Side-chain chemistry at a nanobody interface on a phosphopantetheinyl transferase

The site examined here poses a problem of mixed chemistry. Acidic and basic side chains lie close together around a greasy patch of aromatic and aliphatic residues, so a binder has to bury nonpolar surface while placing each charge beside an opposite one. A charge that suits one spot can be repelled a short distance away. The target is a 4'-phosphopantetheinyl transferase family protein from an unclassified Mesorhizobium, and the sequence shown may be one domain of it. Enzymes of this family attach the phosphopantetheine arm of coenzyme A to carrier proteins.

The binder is a nanobody of 125 residues, numbered sequentially along the chain rather than by an antibody scheme. All structures and all changes in binding described below are computed; none has been measured.

Target sequence: MTKETADPNRIDLWYARLEDFTEEEQAACLRLSSPLERQRYEAFKSRDAGLQYLAGRGLVRTTLSRYRNIAPQDWRFLANRNERPFLDPELGVANLHFNLSHTRGLVACVVGAIEEIGVDVERRDRDAGLDELAPVVLAPVEKERFAKLPRDLQPEFFFAHWTLKEAYVKARGMGLSLPVQEICLDIASSPPTMSFAGAIDDDPARWRLWTLRPTVEHIVGVAAAPAGGQLSLNARQTRVINRD

Starting nanobody: EVQLLESGGGLVQPGGSLRLSCAASGRTSGLRATGWFRQAPGKGREFVATINIRYGYTYYGDSVKGRFTISRDNSKNTAYLQMNSLRAEDTAVYYCAASDRWSPGGTDEDSYQYWGQGTQVTVSS

In silico complex, binder last:
């Protein structure tokens, strides 16, 4: 089996559709899961939320095994103070990092040799409460642009900003302390770019951003801070349980 | 793990008020939102209100808008539902719910990963 390379000039986005997540694959994921993960799965009252959790954990385990000779069930994780999972350092695995996101219908995992990586996936066909939410998420110039859009275009605009801001926040590992209204995005450029209006102690020029639309319902934001040079994103659809 | 404990339910006359509390314990630093749902006898679970922890965003179900107020004390990891002008149709078991990942526009059960055991509210004359 050919292993993927954790190349410092490439990150990989792996995504799986939950409509493809069969009962046989669910059972396989349970067998790969740690006792704690199985207990958490069994505690969910919502079947959909449980399946998102199971698929997300399974995707991370099977995907990381594409990069190292470690069986999917043998990966161990810790959580940082913002509850983001990361590889247990006792595994002795270097230069392999990941971030996970899921929503109804999709799970996604970004993997690479870059520690500061983040991913966020959302359904982009929702518009409930955006008039109330936009003022607390969007930077001033972004709010002006949002307000000028036809209403049927506002959800797409909002979620393109939301997913990139959430991906950045996750990549920085700062949780609730990062003031997202001070992140200003130019989503019209290709690739998207960002600047900071205020108090964020970071250099926006070191970041690379991507927006992807893997399905008609879903939008994905990815953020990464390479050490330098060009960085590419390779996006791939997979099954949660792969047979490669 | 996150545990949610509701309190403040009880019996109240129409037009009265109650305040529900939802205290979160355990791995709470990852929480992003708290919401309230209710289930009346013979009915499905209905969205009542949500509050986002980072943004302070609040959103209400149509049947309670203007009468109920959700709030949060971040230092205590506790959310509150102030219920005013109560009606017989507000009679239900009220469930606190919380999410470690909040999605805008998420008002359904699938948006919440953690749930309390529920507290009974009965509005009768």
């Amino acid at each position: 089996m050919t292993k993927e390379t954790a190349d410092p000039n490439r990150i990989d986005l792996w995504y799986a559709r939950l409509e493809d997540f069969t009962e046989e694959e669910q059972a396989a994921c349970l067998r790969l899961s740690s006792p704690l993960e199985r207990q958490r799965y069994e505690a969910f009252k919502s079947r959909d939320a449980g399946l998102q959790y199971l698929a997300g954990r399974g995707l991370v385990r099977t995907t990381l095994s594409r990069y190292r000779n470690i069986a999917p069930q043998d990966w161990r994780f810790l959580a940082n103070r913002n509850e983001r999972p990361f590889l247990d350092p006792e595994l002795g695995v270097a230069n392999l990092h990941f971030n996970l996101s899921h929503t109804r219908g999709l799970v996604a995992c970004v993997v690479g040799a870059i520690e500061e990586i983040g991913v966020d996936v959302e359904r982009r066909d929702r518009d409930a409460g955006l008039d109330e939410l936009a003022p607390v998420v969007l930077a001033p110039v972004e709010k002006e642009r949002f307000a000028k859009l036809p209403r049927d275009l506002q959800p797409e605009f909002f979620f393109a900003h939301w997913t990139l801001k959430e991906a950045y926040v996750k990549a920085r590992g700062m949780g609730l302390s990062l003031p997202v209204q001070e992140i200003c995005l130019d989503i019209a450029s290709s690739p998207p770019t960002m600047s900071f209006a205020g108090a964020i102690d970071d250099d926006p020029a070191r970041w690379r951003l991507w927006t992807l639309r893997p399905t008609v319902e879903h939008i994905v934001g990815v953020a990464a801070a390479p050490a330098g040079g060009q960085l590419s994103l390779n996006a791939r659809q997979t099954r949660v349980i792969n047979r490669d | 793990e996150v545990q949610l404990l509701e309190s403040g339910g009880g019996l109240v006359q129409p037009g009265g008020s109650l305040r529900l509390s939802c205290a979160a314990s355990g791995r709470t630093s990852g929480l992003r939102a708290t919401g309230w749902f209710r289930q009346a006898p013979g009915k499905g679970r209905e969205f009542v209100a949500t509050i986002n922890i980072r943004y302070g965003y609040t959103y209400y179900g149509d049947s309670v808008k203007g009468r109920f107020t959700i709030s949060r004390d971040n230092s205590k990891n506790t959310a509150y539902l102030q219920m005013n002008s109560l009606r017989a149709e507000d009679t239900a078991v009220y469930y606190c719910a919380a999410s470690d990942r909040w999605s805008p526009g998420g008002t359904d059960e699938d948006s919440y990963q953690y749930w309390g055991q529920g507290t009974q509210v009965t509005v009768s004359s």

In the starting model, the nanobody's CDR3 does much of the work. Its R101 pairs with the target's acids D120 and E122, W102 and P104 lie in the greasy patch around the target's L133 and W162, and D108 pairs with the target's R104. From CDR2, Y55 and Y57 cover the helix carrying the target's L133, V136 and V137. From CDR1, R27 pairs with the target's E83. Each variant below is compared with the current lead, which at first is this starting design.

The first variant carries D to E at position 108, in CDR3. It is predicted to be neutral, and the current lead stays as it is. The binder's D108 forms a salt bridge with the target's R104, and E108 forms the same one. Both side chains carry a negative charge, which is probably why the longer one changes little here.

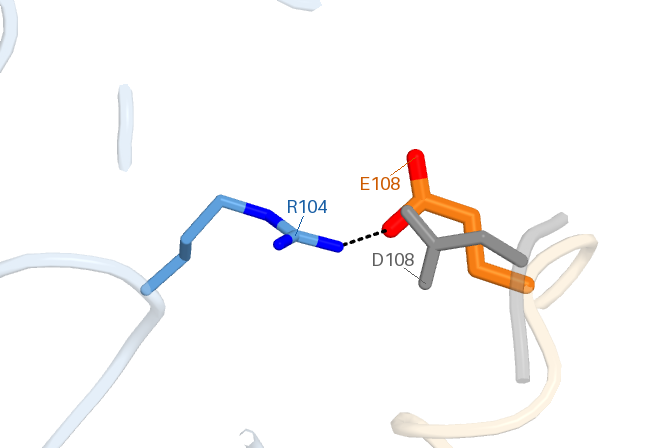
Close-up of the D to E edit at position 108 with the target's R104; the old side chain is gray, the new one orange and the target's residue blue. Dashes in these pictures mark polar contacts in a single prediction; only those that persist from model to model count as bonds in the text.

The next variant makes D to R at position 100, also in CDR3. The result is a predicted gain, and R100 is carried forward. D100 has no lasting contact with the target, whereas R100 lies against the target's E83. Replacing a negative charge with a positive one near this acid plausibly accounts for the improvement. The model also shifts elsewhere, with the binder's R54 now forming a salt bridge to the target's E166.

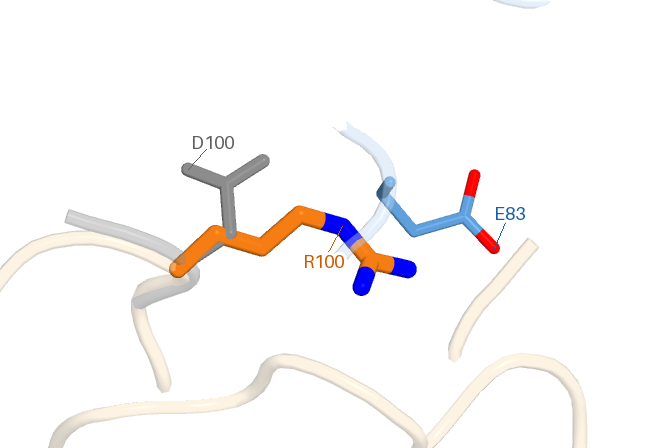
Close-up of the D to R edit at position 100 with the target's E83.

At position 55, in CDR2, the edit is Y to W. This brings a predicted loss, so Y55 is kept. In the current lead, Y55 rests against the target's W162 and V180 and hydrogen-bonds to E166. W55 gives up that hydrogen bond but touches more of the greasy surface, adding V136 and V137. The extra contact does not explain the loss; one possibility is that the larger ring is harder to accommodate.

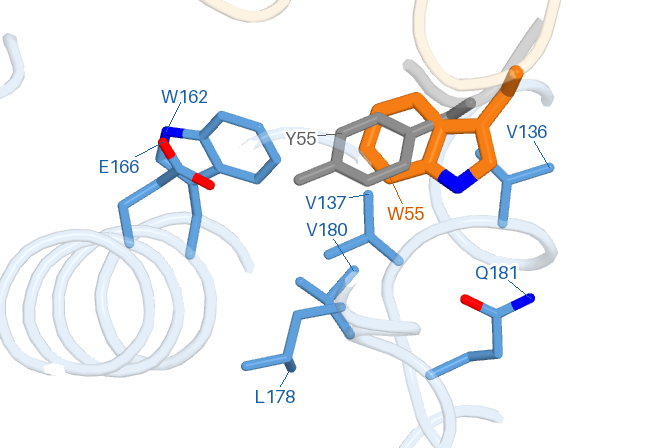
Close-up of the Y to W edit at position 55 with the target's V136, V137, W162, E166, L178, V180 and Q181.

Another variant changes G to A at position 106, in CDR3. It is predicted to be beneficial and becomes the current lead. G106 has no lasting contact with the target, and A106 only grazes the target's R126. So slight a touch is unlikely to be the whole story. Alanine is less flexible than glycine, which may help the loop hold its shape, though the contacts cannot show this.

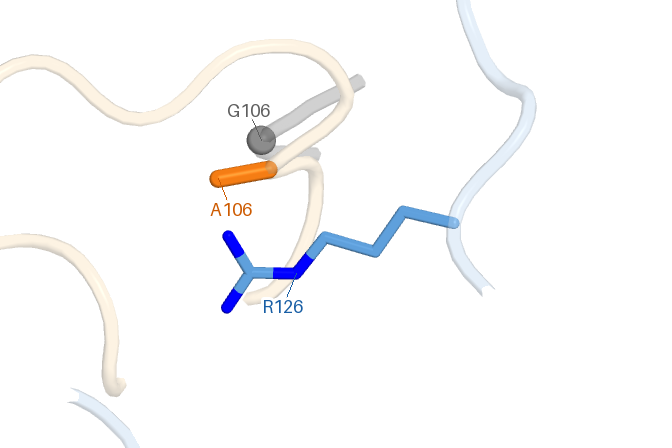
Close-up of the G to A edit at position 106 with the target's R126.

Next to it, at position 107, the edit is T to D. The variant shows a predicted loss and is set aside. Both T107 and D107 make only marginal contact with the target's A128. The new side chain therefore brings a negative charge without gaining a partner for it, which may be the cost. Two contacts made by other binder residues also disappear: Y59 against the target's L133, and the hydrogen bond from R101 to the target's S101.

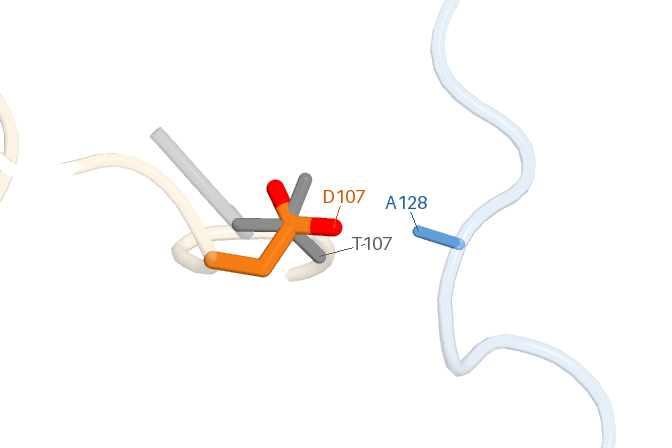
Close-up of the T to D edit at position 107 with the target's A128.

The edit Q to D at position 113 falls near the end of CDR3. A large predicted loss follows, and Q113 remains in the current lead. The binder's Q113 lies against the target's F44, and D113 occupies the same place. The contact survives but its character changes: a full negative charge is probably a poor neighbor for an aromatic ring. The model also loses a salt bridge between the binder's K65 and the target's E132.

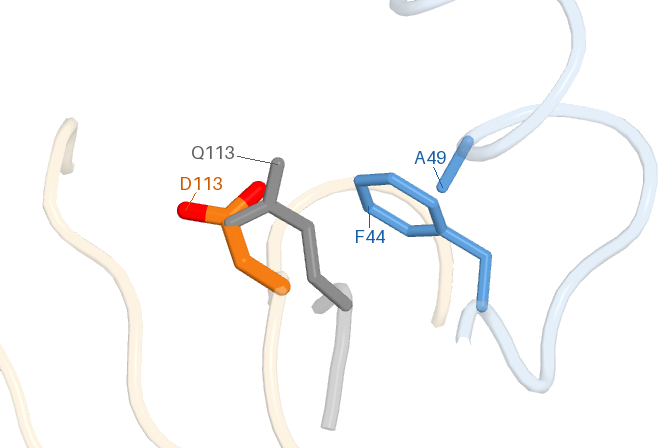
Close-up of the Q to D edit at position 113 with the target's F44 and A49.

In CDR2, a variant replaces R with S at position 54. It is predicted to be deleterious, and R54 stays. The arginine forms a salt bridge with the target's E166. S54 is too short and uncharged to do so, and rests against the target's L176 instead. The binder's R32 takes over the pairing with E166, so the loss of charge at position 54 offers only a partial explanation.

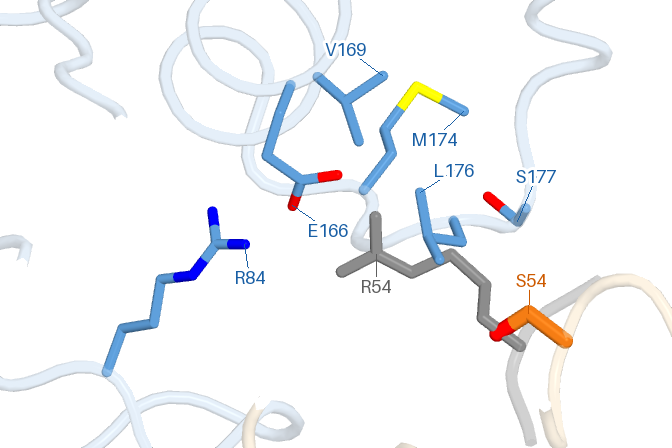
Close-up of the R to S edit at position 54 with the target's R84, E166, V169, M174, L176 and S177.

Three edits come together in the following variant: G to P at position 30 in CDR1, and S to N at position 111 and Q to T at position 113 in CDR3. The combination gives a large predicted loss, and none of the three is kept. P30 sits more firmly against the target's E83 than G30 does, N111 stays at the margin of the target's R126 as S111 does, and T113 still touches F44. These local contacts do not account for the result, and nothing here separates the contributions of the three edits.

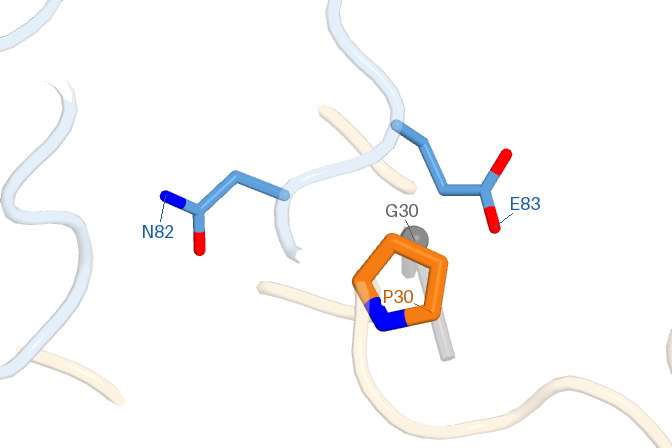
Close-up of the G to P edit at position 30 with the target's N82 and E83.

Position 32, in CDR1, is changed from R to S. Here too there is a predicted loss, and the current lead is unchanged. R32 lies near the target's R84, a neighbor of the same charge, while S32 has no lasting contact at all. Removing a repulsion might be expected to help, so the direct contacts do not explain the outcome. Some contacts from the binder's Y57, Y59 and R101 are lost as well, but whether they are the cause is unclear.

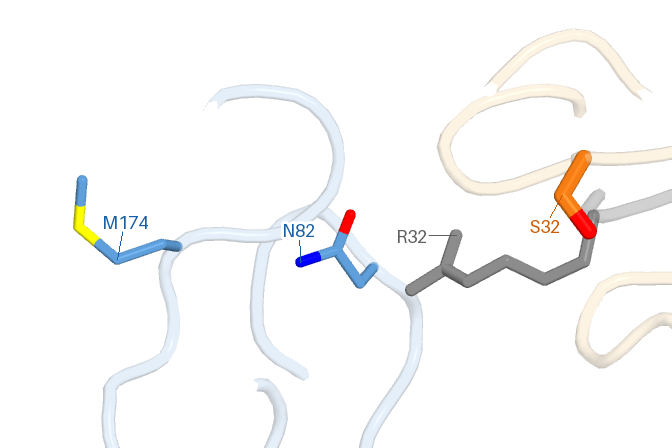
Close-up of the R to S edit at position 32 with the target's N82 and M174.

A second triple variant combines Y to L at position 55, D to E at position 108 and S to D at position 111. It yields a predicted gain, and all three edits enter the current lead. L55 rests against the target's V136 and W162, in place of Y55's contacts with S177, V180 and the backbone of L178. E108 now reaches the target's R104, R123 and R126, and D111 forms a salt bridge with R126, which S111 only brushes. Added negative charge facing these arginines may contribute, but the edits cannot be credited separately.

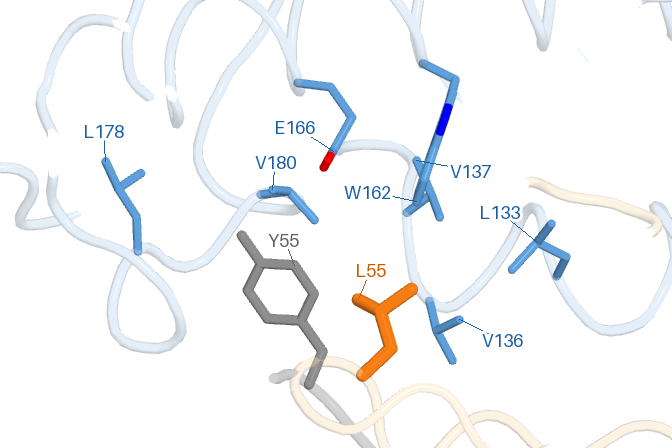
Close-up of the Y to L edit at position 55 with the target's L133, V136, V137, W162, E166, L178 and V180.

The next combination is R to Q at position 54, L to I at position 55 and S to Y at position 103. A large predicted loss results, and the current lead stands. Q54 exchanges the salt bridge with the target's E166 for hydrogen bonds to the backbone of G175 and L178. I55 keeps V136 but not W162, and Y103 lies against R126 where S103 had hydrogen-bonded to E122. Each edit gives up a contact, so the loss cannot be assigned to one of them.

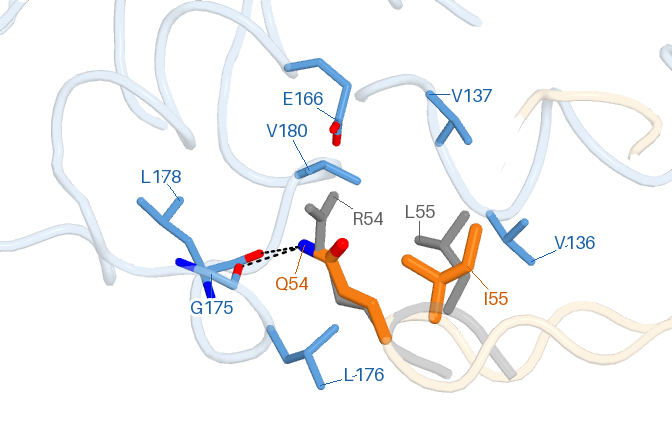
Close-up of the R to Q edit at position 54 and the L to I edit at position 55 with the target's V136, V137, E166, G175, L176, L178 and V180.

R to S at position 54 is now tried again, this time in the newer lead. The variant is predicted to be neutral, and R54 is retained. As before, the salt bridge with the target's E166 is lost from position 54 and picked up by the binder's R32, while S54 keeps contact with L176. The same exchange accompanied a loss in the earlier background, so the value of R54 appears to depend on its surroundings.

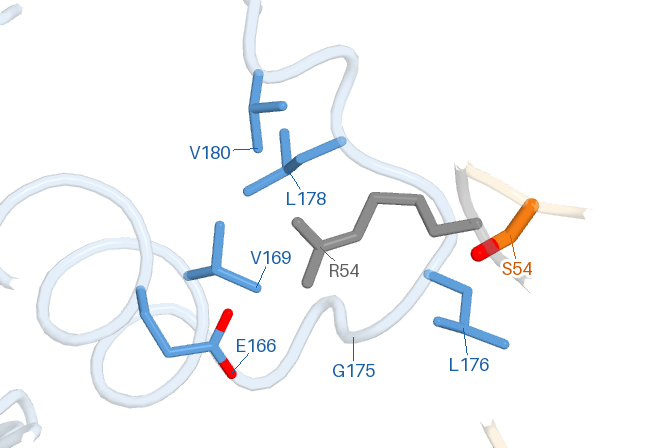
Close-up of the R to S edit at position 54 in the newer lead, with the target's E166, V169, G175, L176, L178 and V180.

At position 103, in CDR3, the edit is S to D. This variant suffers a large predicted loss, and S103 is kept. S103 hydrogen-bonds to the target's E122. D103 instead brings a second negative charge close to that acid, although it also gains a salt bridge with R126 and a hydrogen bond to the target's T103. Repulsion from E122 is a likely contributor, evidently not offset by the new contacts.

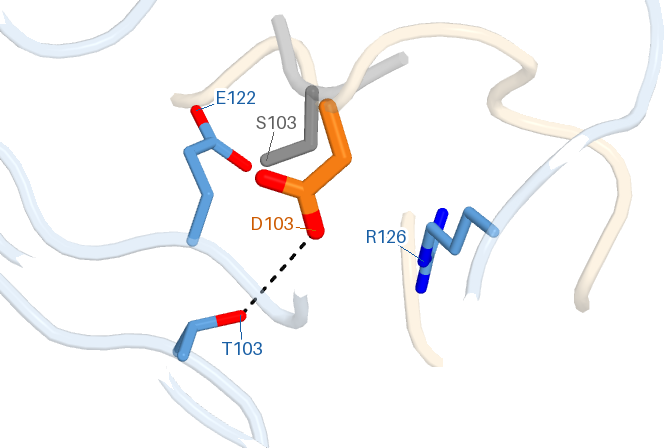
Close-up of the S to D edit at position 103 with the target's T103, E122 and R126.

D to Y at position 110, again in CDR3, is predicted to be neutral, so the current lead does not change. D110 sits uneasily near the target's D48 but pairs with R104. Y110 removes both the repulsion and the salt bridge, and its ring lies against D48 and R104. These opposing effects may roughly cancel, even though the binder's E108 also loses its salt bridges in this model.

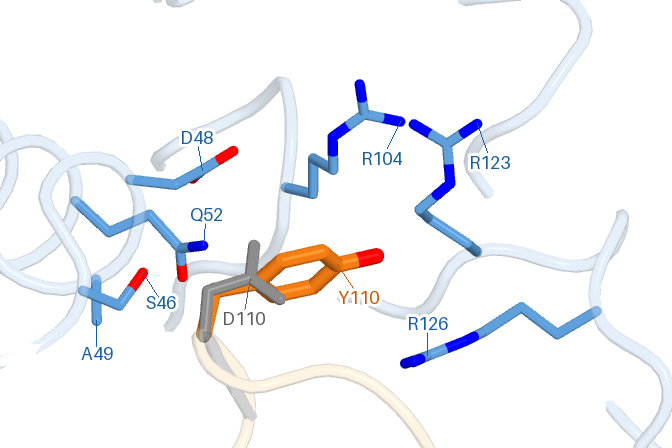
Close-up of the D to Y edit at position 110 with the target's S46, D48, A49, Q52, R104, R123 and R126.

The variant with R to K at position 101 exchanges one positively charged CDR3 residue for another. A predicted gain follows, and K101 joins the current lead. R101 forms salt bridges with the target's D120 and E122 and hydrogen bonds to the backbone of H102 and V121. K101 keeps all of these and adds a hydrogen bond to S101. The retained charge fits this acidic spot, and the slimmer side chain may fit it better.

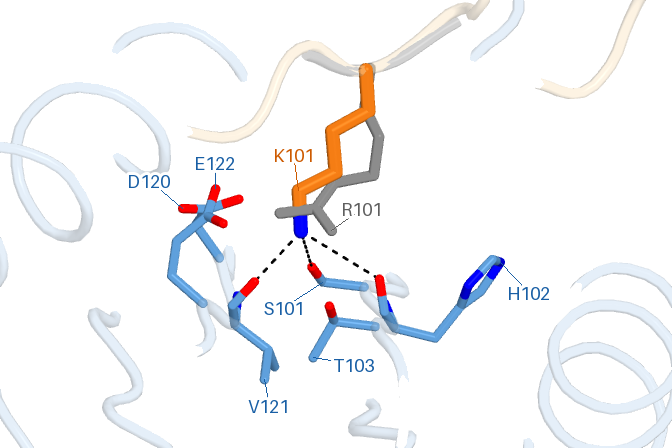
Close-up of the R to K edit at position 101 with the target's S101, H102, T103, D120, V121 and E122.

In CDR2, a variant turns Y to E at position 57. It shows a predicted loss and is not carried forward. Y57 lies across the target's E132, L133 and V136, whereas E57 keeps only L133 and V136. A negative charge is probably ill suited to this nonpolar surface with an acid beside it.

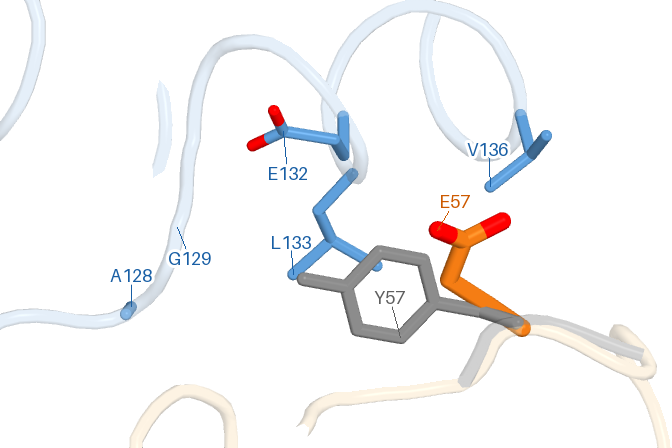
Close-up of the Y to E edit at position 57 with the target's A128, G129, E132, L133 and V136.

With no further variants to compare, the overall best design is the lead that includes K101. It differs from the starting nanobody by L55, R100, K101, A106, E108 and D111, and its predicted gain over that start is large. Its modelled interface is also a confident prediction.

Final nanobody: EVQLLESGGGLVQPGGSLRLSCAASGRTSGLRATGWFRQAPGKGREFVATINIRLGYTYYGDSVKGRFTISRDNSKNTAYLQMNSLRAEDTAVYYCAASRKWSPGATEEDDYQYWGQGTQVTVSS

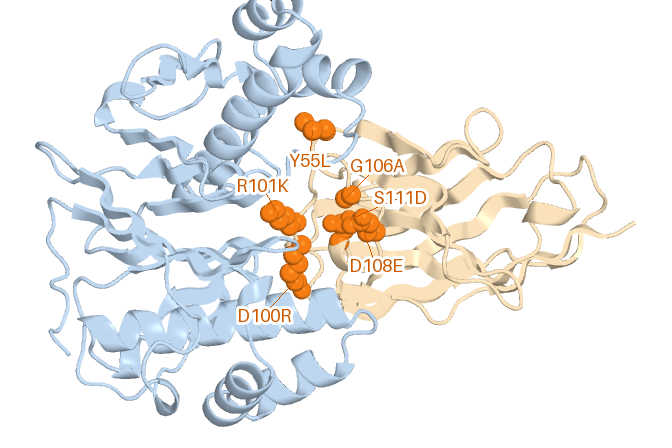
The whole final complex, with the target in pale blue, the binder in pale orange and the side chains that differ from the start as orange spheres.

Taken together, the predictions favor a binder that matches this target's charges locally and keeps its center nonpolar. Position 101 carries a central contact and favors a positive side chain facing the target's D120 and E122, with lysine predicted to be better than arginine. Position 100 favors arginine near E83. Close by, position 103 favors a small, uncharged serine beside E122; aspartate there is strongly disfavored, and tyrosine appears only within a losing combination.

The opposite charge is wanted near the target's R104, R123 and R126. Glutamate at position 108 and aspartate at position 111 meet that need in the final model, but their benefit is shown only together with L55, and glutamate at 108 is neutral when tried alone in the starting design. Negative charge is not welcome throughout the loop, as the loss with aspartate at position 107 shows. Alanine is favored over glycine at position 106, for reasons the contacts leave open.

The greasy patch around the target's L133, V136 and W162 is covered by W102, P104, L55 and Y57 of the binder. At position 55, tryptophan is disfavored against tyrosine, while leucine is supported only as part of a winning combination. Position 57 favors the aromatic tyrosine over glutamate. At position 113, glutamine suits the target's F44 and aspartate should be avoided.

Other positions call for more caution. Arginine at position 32 is favored over serine without a clear reason, arginine at position 54 matters in one background and not in another, and position 110 tolerates either aspartate or tyrosine. The broad lesson is to place each charge beside its opposite, keep charge off the nonpolar surface, and retest an edit when its surroundings change.